The target is the ribonuclease VapC, a toxin of the VapBC toxin-antitoxin family. Its binding site is a mostly helical surface where hydrophobic side chains lie alongside several acidic ones.

Target sequence: MILVDTSVWIDHLRANDATLAALLDTEKVLVHPFVIGELALGSLRNRHIVLDALRDLPAAVTATDEEVQRLIDDAPLHGLGIGYVHAHLLASVRLTAGSRLWTRDRRLLSAADRLQLAAHPAH

The starting design is an 89-residue minibinder: MRRRGRRVGNMYILAYPGKTPEEIHEKMRAPQVAKDLGMTEEQAEEFLRRLRKRIRENPGMDLEEFVEVFSEVFDEMAEEFGISDSDDD

At the start, the binder's first helix lies against target Trp9, Leu24, Ala53, Leu54 and Leu57, with the target's acidic Asp25, Glu27 and Asp56 nearby. The following loop reaches target His12, Leu13 and Asn16, the third helix meets target Asp25 and Thr26, and the fifth meets target Asn46 and Ile49. All structures and effects on binding are computed by a predictive model, not measured.

## Round 1: Arg6Ser

With Arg6Ser, in the binder's first helix, the modelled interaction gets stronger. Both arginine and serine only graze target Asp56, so the contacts do not explain the gain. Ser6 is carried forward.

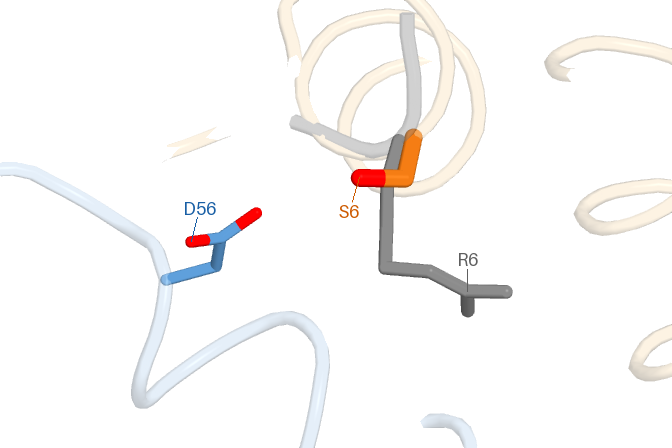
Arg6Ser beside target Asp56, with the old side chain in gray, the new one in orange and the target in blue. In every panel, a dashed line is a polar contact in that particular model; the description keeps to bonds found in a majority of the models.

## Round 2: Tyr16Gln

With Tyr16Gln, in the loop after the first helix, computed binding goes down. The tyrosine brushes target Asn16 and Ala21, while glutamine brushes only Asn16. Two hydrogen bonds also disappear, from binder Tyr12 to target Asp25 and from the backbone of binder Pro17 to target Asn16. The ring may help position its neighbours, and it stays.

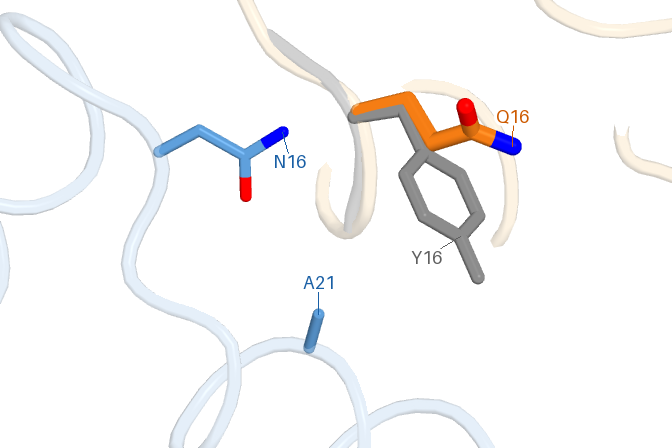
Tyr16Gln with target Asn16 and Ala21.

## Round 3: Ser6Asp + Met11Tyr

The first-helix pair Ser6Asp + Met11Tyr is inferior by the score to the best design so far and is dropped. Binder Met11 rests against target Leu24 and Asp25, whereas tyrosine only skims target Leu24 and Glu27. Binder Asp6 has no lasting contact. Poorer packing or extra negative charge near an acidic surface could be responsible.

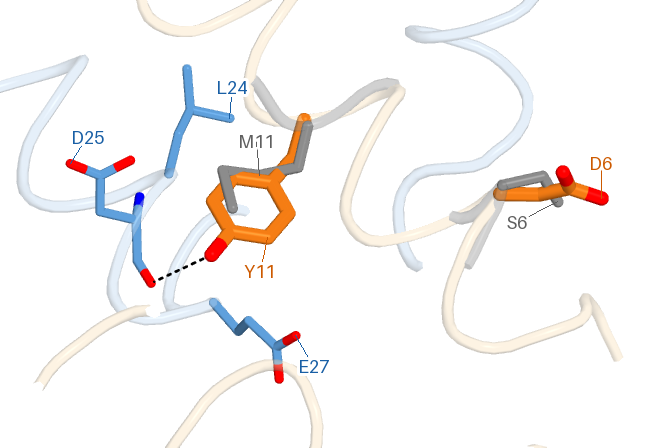
Ser6Asp + Met11Tyr with target Leu24, Asp25 and Glu27.

## Round 4: Val67Ala

Val67Ala, in the fifth helix, leaves computed binding about the same. Either side chain makes only marginal contact with target Ile49. Binder Ile13 gains packing against that residue, while binder Leu14 loses its contact with target Leu24. The swap is not kept.

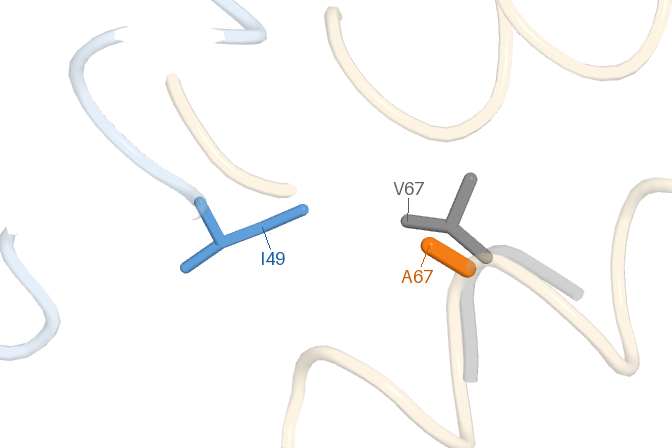
Val67Ala beside target Ile49.

## Round 5: Asp36Asn

The variant with Asp36Asn, in the third helix, is expected to be a stronger binder. The aspartate holds a negative charge close to target Asp25 and Glu27. Asparagine is similar in size but neutral, and it hydrogen-bonds to the backbone of target Asp25. Trading repulsion for a hydrogen bond probably explains the gain. Asn36 joins Ser6 in the best design so far.

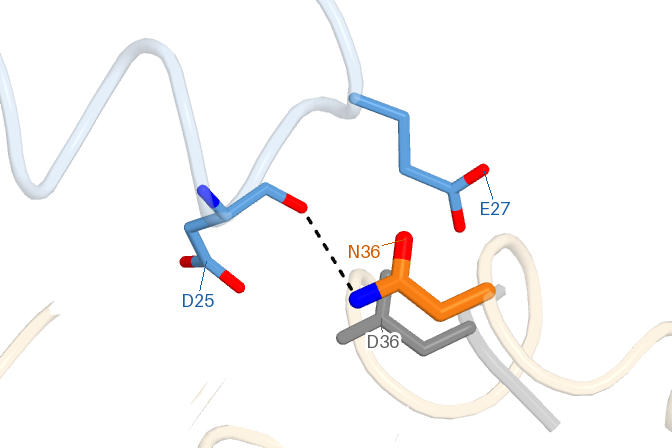
Asp36Asn with target Asp25 and Glu27.

## Round 6: Lys19His + Gln32Arg

Lys19His + Gln32Arg is about level by the score. Binder position 19, in a loop, grazes target Asn16 with either residue. In the third helix, Arg32 still lies against target Asp25 and Thr26 but lacks glutamine's hydrogen bond to the Asp25 backbone. That bond may be dispensable, or the positive charge may compensate. Neither swap is kept.

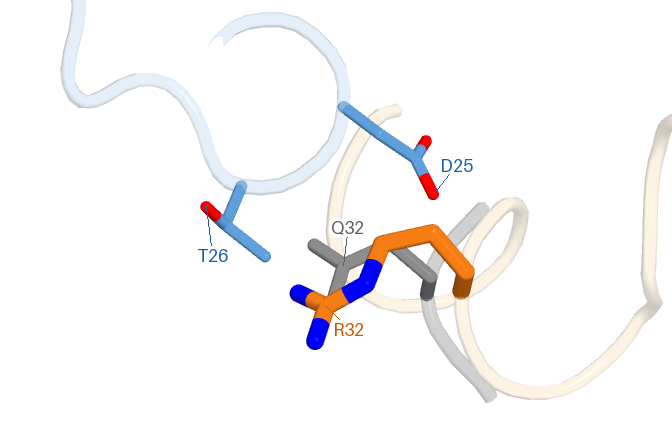
Gln32Arg with target Asp25 and Thr26.

## Round 7: Leu14Trp

Leu14Trp, in the first helix, makes the modelled interaction much weaker. Leucine nestles among target Trp9, Leu24, Ala53, Leu54 and Leu57. Tryptophan keeps the backbone hydrogen bond to target His12, reaches target Leu13 and Val50, and bonds to the Val50 backbone, but it gives up target Leu24 and Leu57. The large, rigid ring seems to fit this hydrophobic pocket poorly despite its new contacts. Leu14 stays.

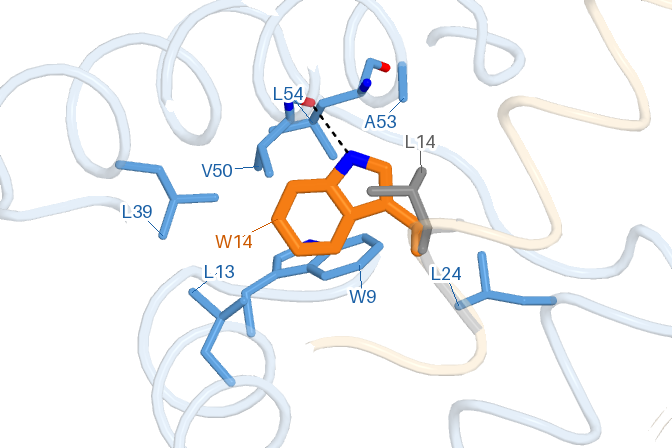
Leu14Trp among target Trp9, Leu13, Leu24, Leu39, Val50, Ala53 and Leu54.

## Round 8: Ala15His + Gln32Arg

With Ala15His + Gln32Arg, computed binding goes down sharply. Binder Ala15, at the end of the first helix, tucks against target Ala21 and Leu24. Histidine exchanges the Leu24 contact for one with target Asp25 and bonds to the Ala21 backbone. Binder Arg32 forms a salt bridge with target Asp25 but loses the backbone bond there and the contact with target Thr26. The hydrogen bonds from binder Tyr12 and Pro17 vanish too.

Since Gln32Arg is tolerated in round 6, crowding by histidine is the likelier cause, although it is not tested alone. The pair is dropped.

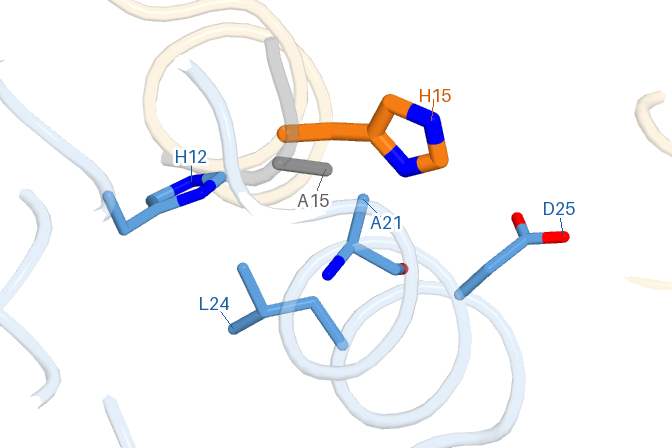
Ala15His with target His12, Ala21, Leu24 and Asp25.

## Round 9: Ile13Leu

Ile13Leu, in the first helix, leaves the modelled interaction essentially unchanged. Leucine settles against target Ile49, which isoleucine only brushes, but binder Leu63 loses its hold on target Asn46 and Ile49. The two changes may offset each other, and Ile13 remains.

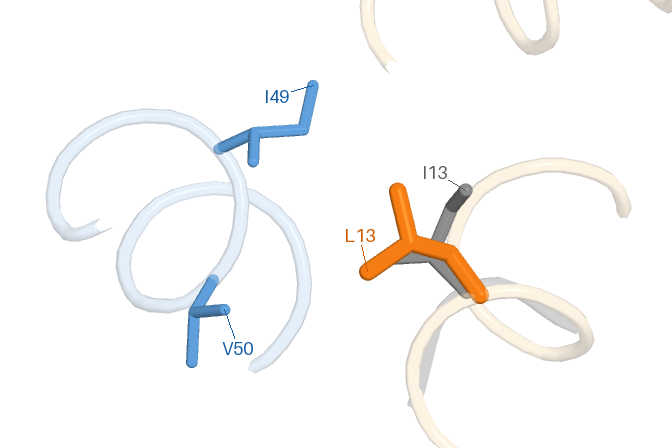
Ile13Leu with target Ile49 and Val50.

## Round 10: Asp89Lys

The Asp89Lys variant is expected to bind about as well as the best design so far. This is the binder's last residue, and it has no persistent contact with the target whichever charge it carries. The swap is set aside.

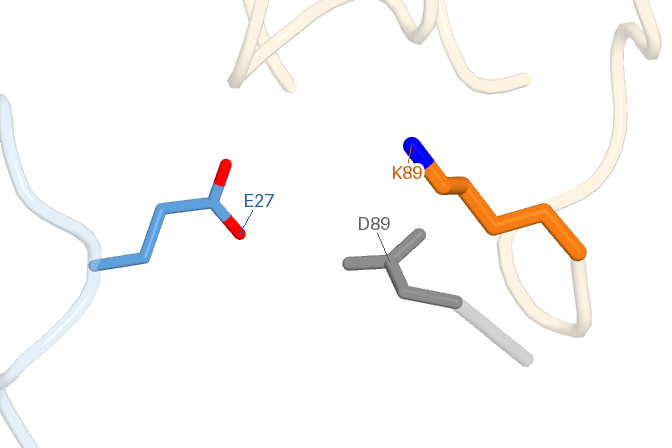
Asp89Lys with target Glu27.

## Round 11: Arg7Pro + Tyr12Pro

Arg7Pro + Tyr12Pro is far inferior by the score. Binder Arg7 loses its salt bridge to target Glu27 and binder Tyr12 its hydrogen bond to target Asp25, and neither proline makes a stable contact. Proline also lacks the backbone hydrogen that a helix relies on, so two of them may disturb the first helix. A new bond from binder Tyr16 to target Asp25 does not rescue the pair, which is dropped.

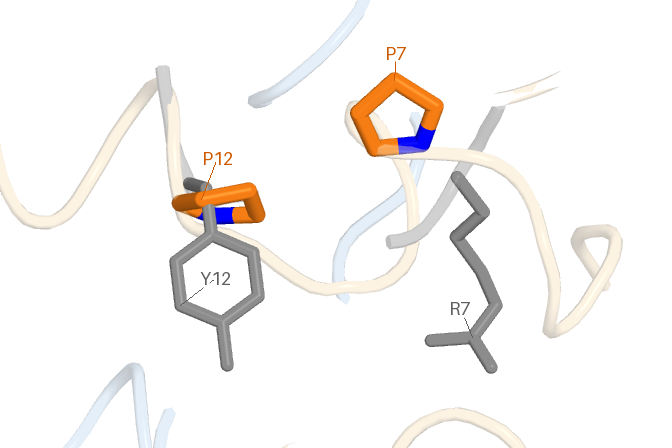
Arg7Pro + Tyr12Pro, with the old binder overlaid on the new pose and no target residue near enough to draw.

## Round 12: Ile13Val + Lys19Met

With Ile13Val + Lys19Met, computed binding holds roughly steady. Valine sits more firmly against target Ile49 than isoleucine does, and methionine, like lysine, only skims target Asn16. Binder Glu64 gains a hydrogen bond to target His48, without evident net benefit. Neither swap is carried forward.

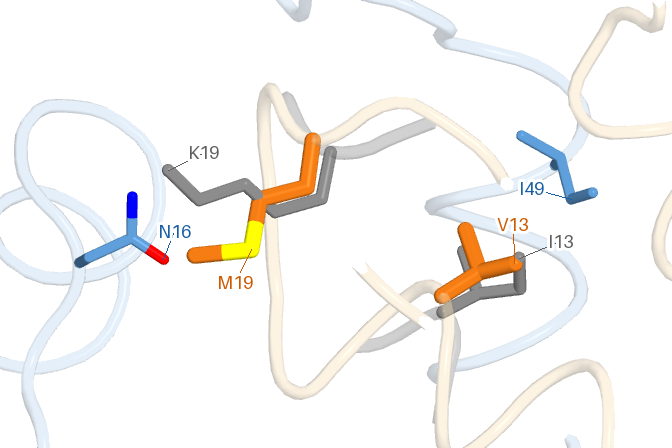
Ile13Val + Lys19Met with target Asn16 and Ile49.

## Round 13: Arg2Val

Arg2Val, in the binder's opening loop, makes little difference to the modelled interaction. Both residues have only glancing contact with target Asp56, which suggests there is little to lose in this pose. Arg2 stays.

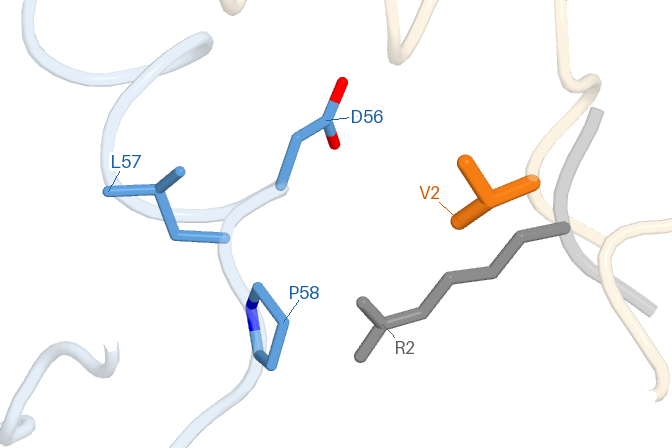
Arg2Val with target Asp56, Leu57 and Pro58.

## Round 14: Asn10Leu + Tyr12His

The first-helix pair Asn10Leu + Tyr12His is superior by the score. Binder Asn10 touches target Ala53 and hydrogen-bonds to target Asp56. Leucine gives up that bond but lies across target Ile49, Ala53 and Asp56, and binder Ile13 now also rests on Ile49. Binder His12 only grazes target Asp25, losing the tyrosine's hydrogen bond.

Broader hydrophobic packing plausibly outweighs the two lost bonds, though the swaps are not tested separately. Both join Ser6 and Asn36 in the best design so far.

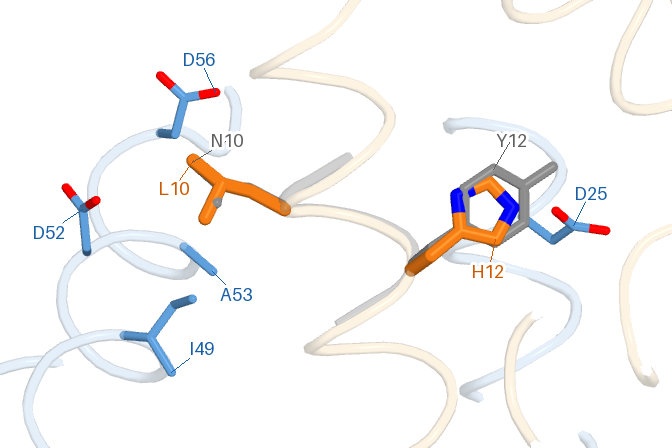
Asn10Leu + Tyr12His with target Asp25, Ile49, Asp52, Ala53 and Asp56.

## Round 15: Leu63Thr

Leu63Thr, in the fifth helix, leaves computed binding about where it is. The smaller threonine keeps the contact with target Ile49 but not with target Asn46. Binder Val67 takes over from binder Ile13 against Ile49, suggesting that several side chains can cover this spot. The swap is not kept.

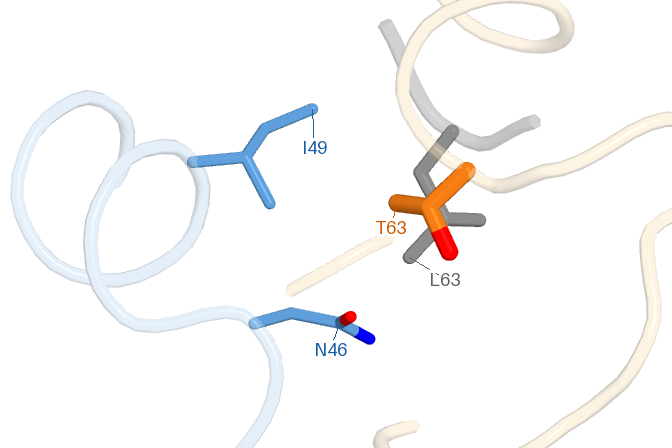
Leu63Thr with target Asn46 and Ile49.

## Round 16: Arg2Lys + Ile13Tyr

The Arg2Lys + Ile13Tyr variant is expected to be a much weaker binder. In the best design so far, Arg2 now forms salt bridges with target Asp52 and Asp56, and lysine keeps only the first. Binder Tyr13 still meets target Ile49, adding contact with target Val50 and a hydrogen bond to target Asn46. Meanwhile binder Leu63 loses both Asn46 and Ile49, and binder Arg7 replaces Leu10 against target Asp56.

The bulky ring may displace the fifth helix, but the lost salt bridge could also contribute. Both swaps are dropped.

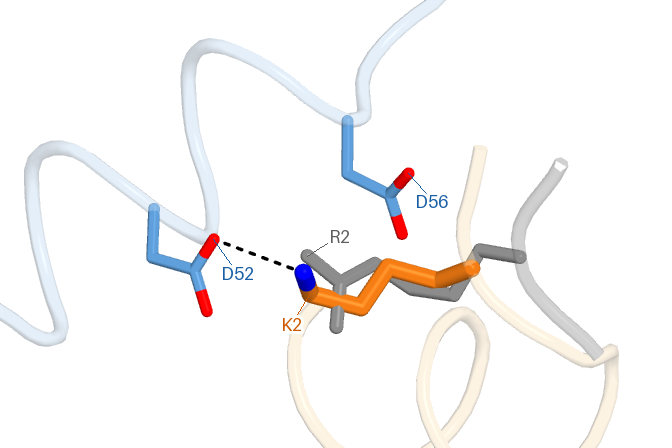
Arg2Lys with target Asp52 and Asp56.

## Round 17: Leu10Arg + Ile13Val

Leu10Arg + Ile13Val is on a par by the score with the best design so far and is not adopted. Binder Arg10 leaves target Ile49, lies against target Asp52 and Ala53, and forms a salt bridge with target Asp56. Binder Val13 stays on Ile49, where binder Val67 replaces Leu63 and Glu64. Charge pairing may make up for the lost packing.

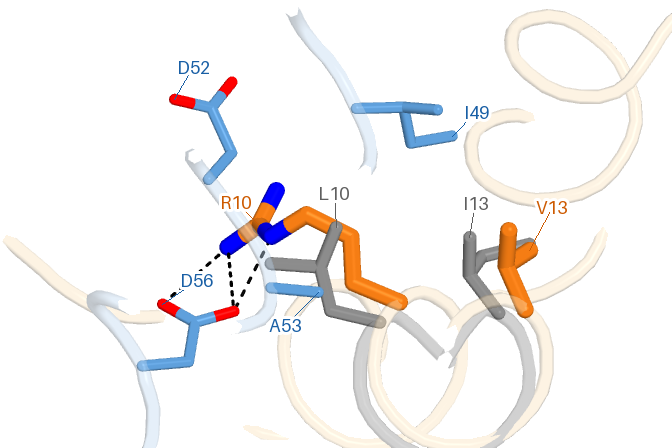
Leu10Arg + Ile13Val with target Ile49, Asp52, Ala53 and Asp56.

## The resulting design

The best design overall carries Arg6Ser + Asn10Leu + Tyr12His + Asp36Asn, and its modelled interaction is much stronger than that of the start, with a confidently predicted interface.

Final sequence: MRRRGSRVGLMHILAYPGKTPEEIHEKMRAPQVAKNLGMTEEQAEEFLRRLRKRIRENPGMDLEEFVEVFSEVFDEMAEEFGISDSDDD

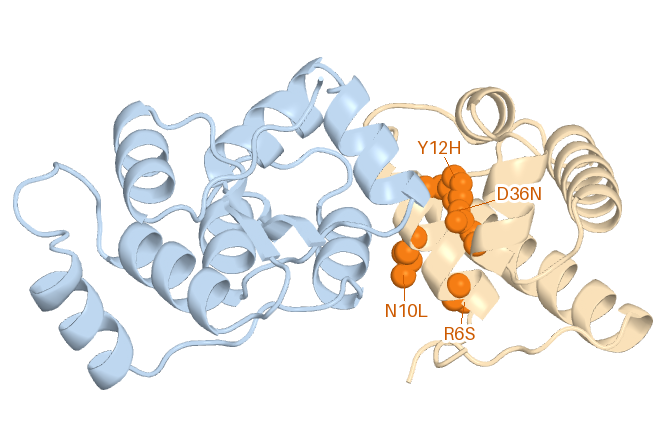
The whole final complex, with the target in pale blue, the binder in pale orange and the side chains that differ from the start as orange spheres.

## What this target wants

The predictions favor a first helix with well-fitted, non-aromatic hydrophobic side chains. Binder Leu14 occupies the pocket around target Trp9, Leu24 and Leu54, flanked by Met11 and a small Ala15. Backbone hydrogen bonds tie binder positions 14 and 15 to target His12, and binder Pro17 to target Asn16, with tyrosine preferred over glutamine at binder position 16. Binder position 13 accepts isoleucine, leucine or valine against target Ile49. Position 10 does well with leucine or arginine, each tested only in a pair.

Around the target's acidic residues, the predictions favor neutral hydrogen-bond donors or positive charges. Binder Gln32 and Asn36 bond to the backbone of target Asp25, binder Arg7 pairs with target Glu27, and binder Arg2 pairs with target Asp52 and Asp56. Serine is preferred to arginine at binder position 6 for no clear structural reason, while positions 19, 63, 67 and 89 tolerate the swaps tried.

The predictions argue against aspartate at binder position 36 and tryptophan at 14. With less certainty, because the swaps come in pairs, they also disfavor bulky rings at 11, 13 and 15 and prolines within the first helix.